User: Here is the target, a DUF2190 domain-containing protein: MAVGDIKGEEAIVQVLTAGAAVAKGDVVHLESDGKWDPVVATDKGKFAVAIEAASGDAVEFRAVVWGRVEVTATAATIAAWQNVIAGSTGKIAKAVDMVALDAPASYAEAGVQTELDKIQDPRIFVGTVTEAFGSGATGTLWVGLVA
And the starting 94-residue minibinder: QSEREMVLAFQMMNRVVNAEDKLYKKMGLSPDDEKDRKKVERLVGKYFRKKLSEEEIDNFLDKLDEMEENGEVPEDAPDRFKENKKRVKRVFGR

Structure prediction before any mutation:
């Protein structure tokens, strides 16, 4: 299996414009200028997975915007059926490490709700892995499948 | 029932459980203490009831029951699925 390979029949492919060099299998993120860069940690919003490389800025490439595709995880294990977030350069990461809640001066109900909104932001999720990933391993991501 | 629907139900369960776990940690509460558990369940339940209708909650919980009955759970965490389902039912008073 190779990163950037489409897995299964339900994939929506679009032509995207790169804002930087993209490797096949990179998770990419829509930037404010309408171009797509390999993800870095803390990216949120719109994601896709490159199914071909782009050599640099302004180069077009095909990507899966919704569907199953082979990707690479960061150096951590990810359990099957977990939501995942953007990791280091074009990779996915497990969500458990994403947002620390502030230490509350008081746990009044409104303050709790504000803190929960930080970790329940659906825009942080790239999609869902459909199998367990070993540390730094490749596996199948369903990009765009988010509760 | 498609794999899509199963994965989405599983993910909603995880969002509820993750909210609980973060509150236990940040509030310095223990899931082993019944009083602490009820406090966390109330806070998380109130949060999610602002986002989900009673019908959506019932449908979600029914789907989790169906998944367990059919063995349609992640291979690497079958016991965790069963425990987490109990936790979300307590959060929503079911």
């Amino acid at each position: 299996m190779a990163v950037g390979d489409i897995k299964g029949e339900e994939a929506i492919v679009q032509v995207l414009t790169a804002g930087a060099a993209v490797a096949k299998g990179d998770v990419v993120h829509l930037e404010s200028d309408g171009k797509w860069d390999p993800v870095v940690a803390t990216d949120k919003g719109k994601f896709a997975v490159a199914i071909e490389a782009a050599s640099g800025d302004a180069v077009e490439f095909r990507a899966v915007v919704w569907g199953r595709v082979e990707v690479t995880a960061t150096a951590a294990t990810i359990a099957a059926w977990q939501n995942v977030i953007a990791g280091s350069t074009g990779k996915i990461a497990k969500a458990v490490d994403m947002v620390a809640l502030d230490a509350p001066a008081s746990y009044a109900e409104a303050g709790v709700q504000t803190e929960l909104d930080k970790i329940q932001d659906p825009r942080i999720f790239v999609g869902t892995v459909t199998e367990a990933f070993g540390s730094g391993a490749t596996g199948t991501l369903w990009v765009g499948l988010v509760a | 029932q498609s794999e899509r629907e199963m994965v989405l139900a599983f993910q909603m369960m995880n969002r509820v459980v993750n909210a609980e776990d973060k509150l236990y940690k940040k509030m310095g509460l223990s899931p082993d203490d019944e009083k602490d558990r009820k406090k966390v369940e109330r806070l998380v339940g109130k949060y999610f009831r602002k986002k989900l209708s009673e019908e959506e909650i019932d449908n979600f919980l029914d789907k989790l029951d169906e998944m367990e009955e059919n063995g349609e759970v992640p291979e690497d965490a079958p016991d965790r699925f069963k425990e987490n389902k109990k936790r979300v039912k307590r959060v929503f008073g079911r």
Where do they meet?

Model: The binder's first helix runs from the target's Trp81, Trp142 and Leu145 to a target helix spanning Glu109 to Gln120, which its second helix also touches. Every structure and binding outcome here is computed, not measured.

User: For tighter binding, is the binder's glutamine 11 to asparagine worth synthesizing?

Model: Likely yes; it is predicted to bind better and becomes the parent sequence. The shorter amide keeps hydrogen bonds to the target's Asn83 and Trp81 backbone and adds one to Thr128, suggesting a better fit among these polar groups.

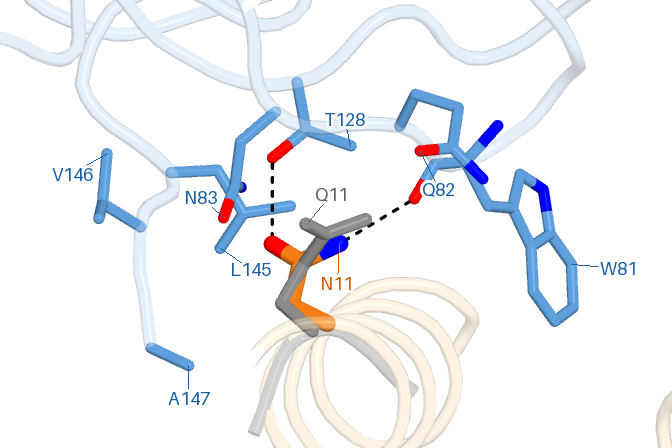
Glutamine 11 to asparagine near Trp81, Asn83 and Thr128, with the old side chain gray, the new orange and target residues blue. Here and below, any dashes link polar atoms that lie close in one sampled model; the description keeps to bonds found in a majority of the models.

User: Will the target be held less tightly after arginine 15 to asparagine?

Model: Yes, less tightly in the prediction, so the parent stays. Arginine hydrogen-bonds to the target's Gln120 and the backbone of its terminal Ala147. Asparagine only rests against Gln120, probably lacking the reach.

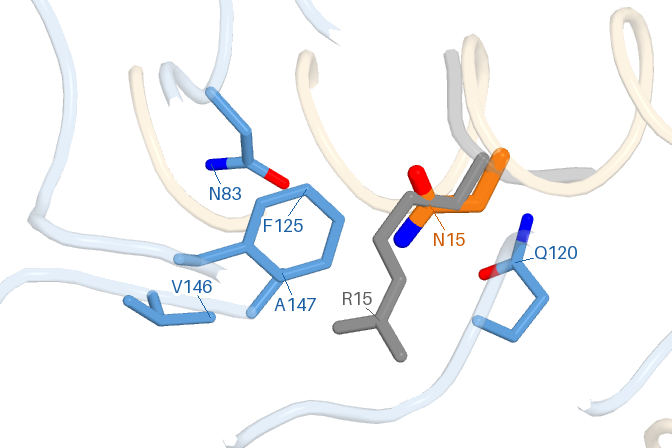
Arginine 15 to asparagine near the target's Gln120 and Ala147.

User: Say we combine glutamate 3 to tyrosine with asparagine 14 to histidine. Gain, loss or no real change?

Model: No real change is predicted, and neither is kept. Tyr3 trades a salt bridge with the target's Arg68 for packing on Trp81, Thr130 and Trp142 and a hydrogen bond to Trp81. His14 bonds to the target's Gln82, but Asn11 loses its bond to Thr128. These exchanges may cancel.

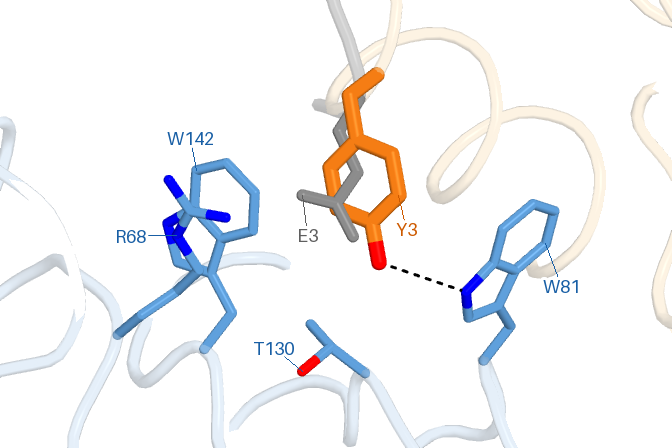
Glutamate 3 to tyrosine near the target's Arg68, Trp81 and Trp142.

User: Would alanine 19 to serine with glutamate 56 to arginine beat the parent sequence?

Model: Most likely, by the prediction, and both are carried forward. Alanine only grazes the target, whereas serine's hydroxyl hydrogen-bonds to the target's Gln120. Position 56 makes no lasting contact either way. The new bond is a plausible cause, but this round cannot separate the replacements.

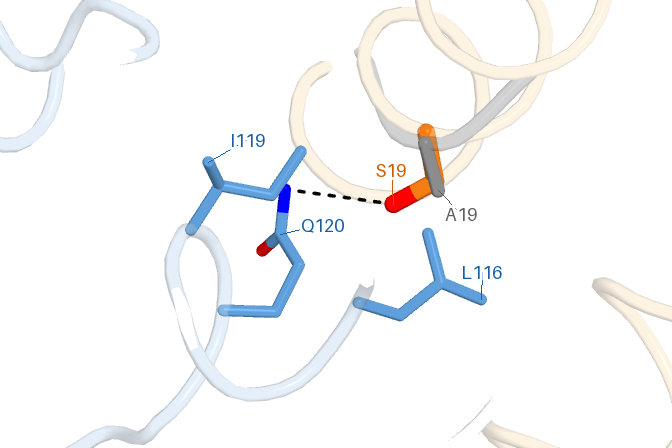
Alanine 19 to serine near the target's Leu116, Ile119 and Gln120.

User: Does asparagine 11 to phenylalanine with lysine 51 to asparagine bind more tightly?

Model: No, about as tightly in the model, so the parent stands. Phe11 swaps side-chain hydrogen bonds for packing on the target's Asn83, Phe125, Leu145 and Val146. Position 51 loses its salt bridge to the target's Asp117. Nonpolar burial may offset the polar losses.

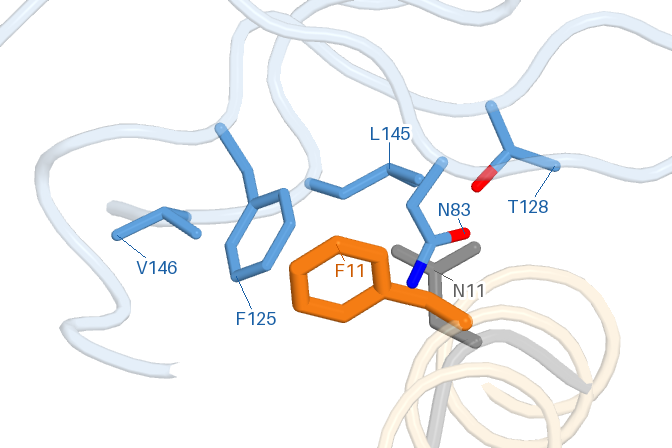
Asparagine 11 to phenylalanine, overlaid near the target's Asn83, Phe125 and Leu145.

User: Would arginine 15 to threonine with arginine 56 to lysine mature affinity?

Model: No, predicted affinity erodes sharply, and both are dropped. Thr15 loses arginine's hydrogen bonds, and Asn11 lets go of the target's Trp81 backbone and Ala147. Position 56 still has no steady contact, making position 15 the likelier cause.

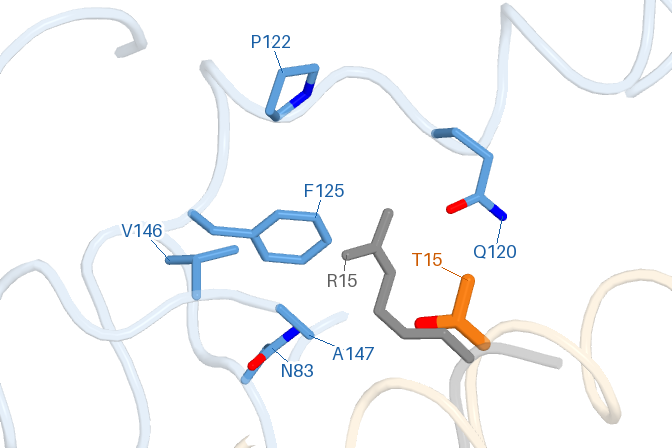
Arginine 15 to threonine near the target's Gln120 and Ala147.

User: Is leucine 23 to phenylalanine with methionine 67 to leucine worth making?

Model: No, predicted binding is far worse, so the parent remains. Leu23 normally packs on the target's Val112 and Leu116, and Met67 on Trp81. A ring might crowd the first patch, but the variant cannot be placed reliably, leaving the cause uncertain.

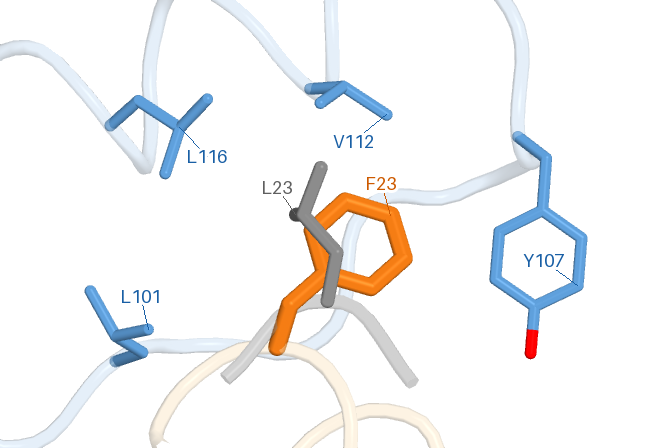
Leucine 23 to phenylalanine near the target's Val112 and Leu116.

User: Does arginine 15 to isoleucine loosen the grip?

Model: Yes, greatly in the prediction, and it is discarded. Isoleucine only brushes the target's Asn83 and Gln120, and the binder's Lys51 loses its salt bridge. Asparagine, threonine and isoleucine all seem unable to reproduce arginine's long-reaching hydrogen bonds.

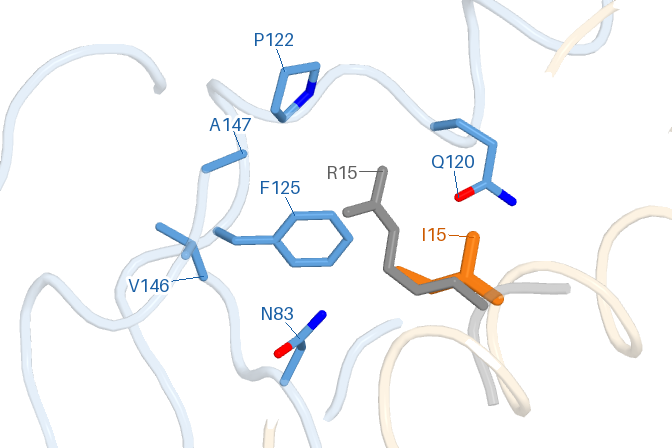
Arginine 15 to isoleucine near the target's Asn83, Gln120 and Ala147.

User: Glutamate 3 to lysine with asparagine 11 to histidine: gain, loss or neither?

Model: A predicted loss, so neither is kept. Lys3 forfeits the salt bridge and puts positive charge near the target's Arg68. His11 loses asparagine's hydrogen bonds without the packing that phenylalanine makes. Either could be responsible.

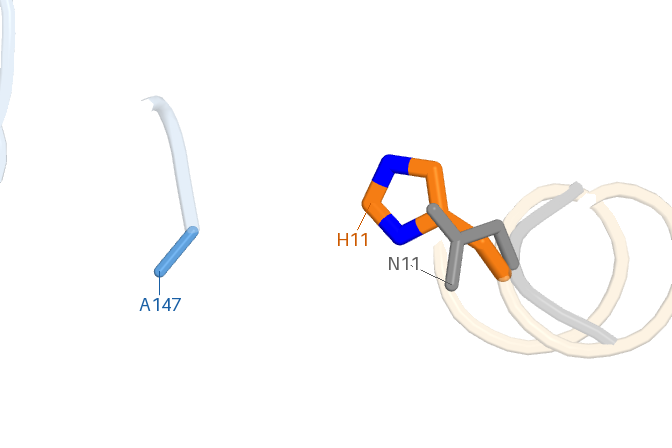
Asparagine 11 to histidine, overlaid near the target's Ala147.

User: Would lysine 22 to glutamine outdo the parent sequence?

Model: Most likely; it is modelled as tighter and becomes the parent. Lysine simply lies against the target's Asp97 and Ile119. Glutamine keeps that packing and hydrogen-bonds to Asp97 and the Met98 backbone. The binder's Leu23 and Lys26 also gain contact with Met98, so the amide may help seat this target loop.

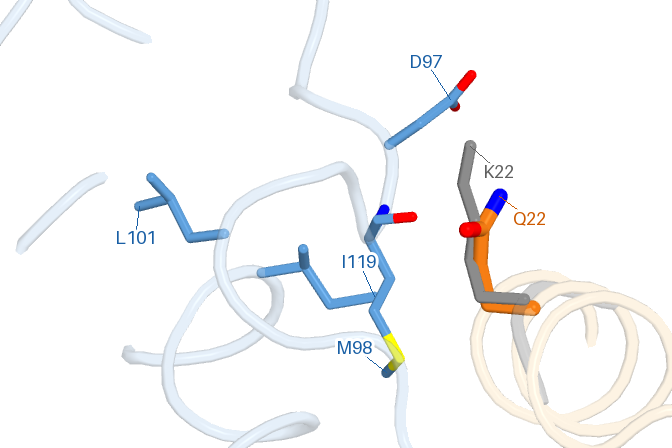
Lysine 22 to glutamine near the target's Asp97, Met98 and Ile119.

User: Does asparagine 18 to aspartate bind more tightly?

Model: No, predicted binding is about equal, and the parent is unchanged. Asparagine skims the target's Ile119 and Gln120, while aspartate touches Val96. The binder's Gln22 loses Asp97 as Lys26 gains hydrogen bonds to the target's Leu101 and Tyr107, apparently an even trade.

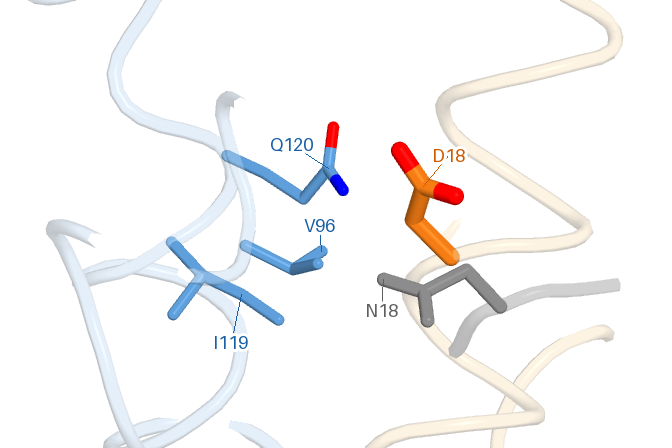
Asparagine 18 to aspartate near the target's Val96, Ile119 and Gln120.

User: Is glutamate 3 to tyrosine with methionine 67 to leucine affinity-maturing?

Model: No, computed affinity stays flat, and neither is adopted. Tyr3 replaces the salt bridge with packing on the target's Arg68 and Trp142, while position 67 loses contact with Trp81. Since Leu67 is tolerated here, Phe23 becomes the stronger suspect in their earlier pairing.

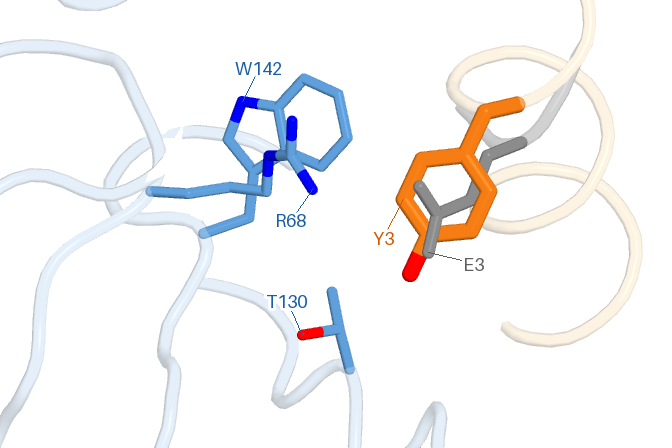
Glutamate 3 to tyrosine near the target's Arg68 and Trp142.

User: Is methionine 27 to leucine worth synthesizing?

Model: Probably not; predicted binding looks unchanged, so methionine stays. It packs on the target's Pro104 and Val112, which leucine only grazes, suggesting that this packing contributes little.

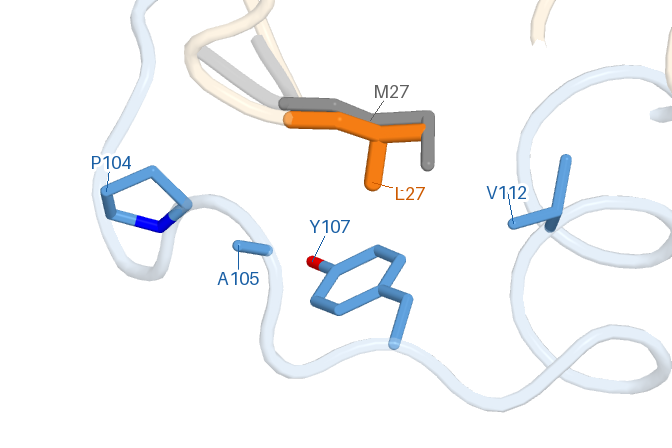
Methionine 27 to leucine near the target's Pro104 and Val112.

User: Will lysine 46 to phenylalanine weaken binding?

Model: Yes, the model predicts much weaker binding, and the parent holds. Phenylalanine still touches the target's Glu109 but cannot form lysine's salt bridge. The binder shifts and loses contacts with the target's Val112 and Gln113, so the charge pair may anchor the second helix.

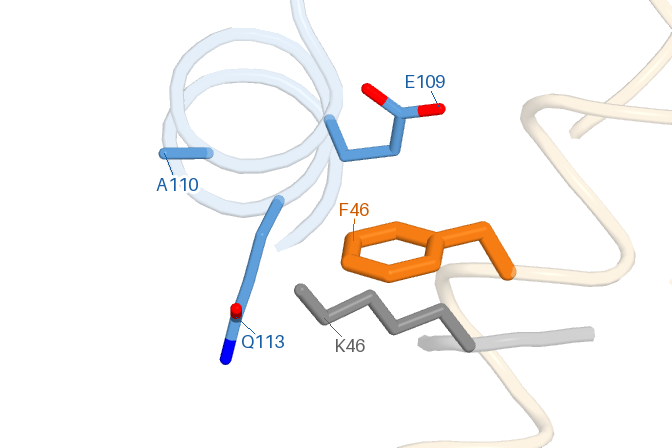
Lysine 46 to phenylalanine near the target's Glu109 and Gln113.

User: What about valine 7 to alanine with aspartate 76 to glutamate: gain, loss or no change?

Model: A predicted gain, and both are kept. Ala7 gives up the target's Trp81 and Thr128, keeps Leu145 and picks up Trp142. In a binder loop, the longer Glu76 reaches Trp81, where aspartate has no stable contact. The binder's Asn11 and Asn14 gain hydrogen bonds to the target's backbone. A smaller residue 7 may let the helix settle, though neither replacement is tested alone.

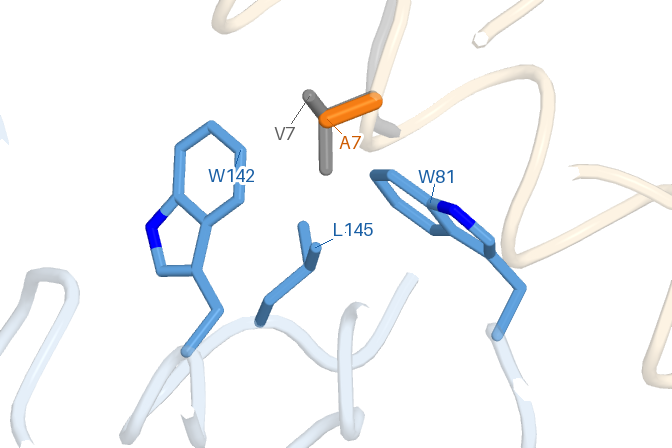
Valine 7 to alanine, overlaid near the target's Trp81, Trp142 and Leu145.

User: Which design comes out best overall?

Model: That one, predicted to bind far better than the start, with a confidently modelled interface. It carries Ala7, Asn11, Ser19, Gln22, Arg56 and Glu76: QSEREMALAFNMMNRVVNSEDQLYKKMGLSPDDEKDRKKVERLVGKYFRKKLSEERIDNFLDKLDEMEENGEVPEEAPDRFKENKKRVKRVFGR

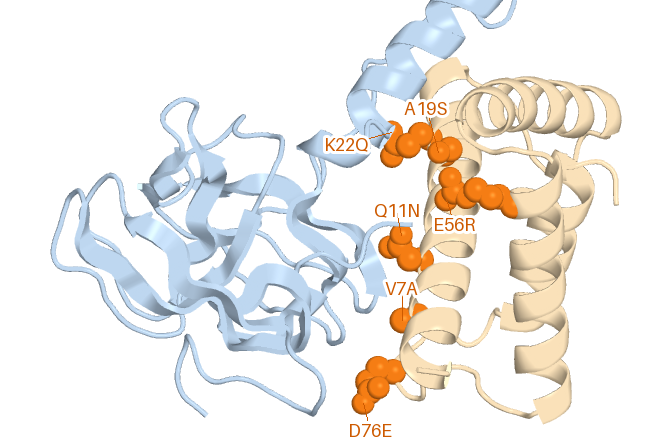
The final complex, with the target pale blue, the binder pale orange and changed side chains as orange spheres.

User: What does this target want from a binder?

Model: The predictions favor a long hydrogen-bond donor, arginine, at binder position 15 for the target's Gln120 and Ala147, and lysine at 46 opposite Glu109. They favor amides at 11 and 22: asparagine for the target's Asn83 and Thr128, glutamine for its Asp97 loop. Ser19 with Arg56, and Ala7 with Glu76, are supported only as pairs. Leu23 is best left on the target's Val112 and Leu116, while positions 18 and 27 tolerate similar side chains.

The predictions argue against shortening residue 15, placing phenylalanine at 46 or probably 23, and combining Lys3 with His11. Extra aromatic packing at 3 or 11 brings no predicted gain in the combinations tried.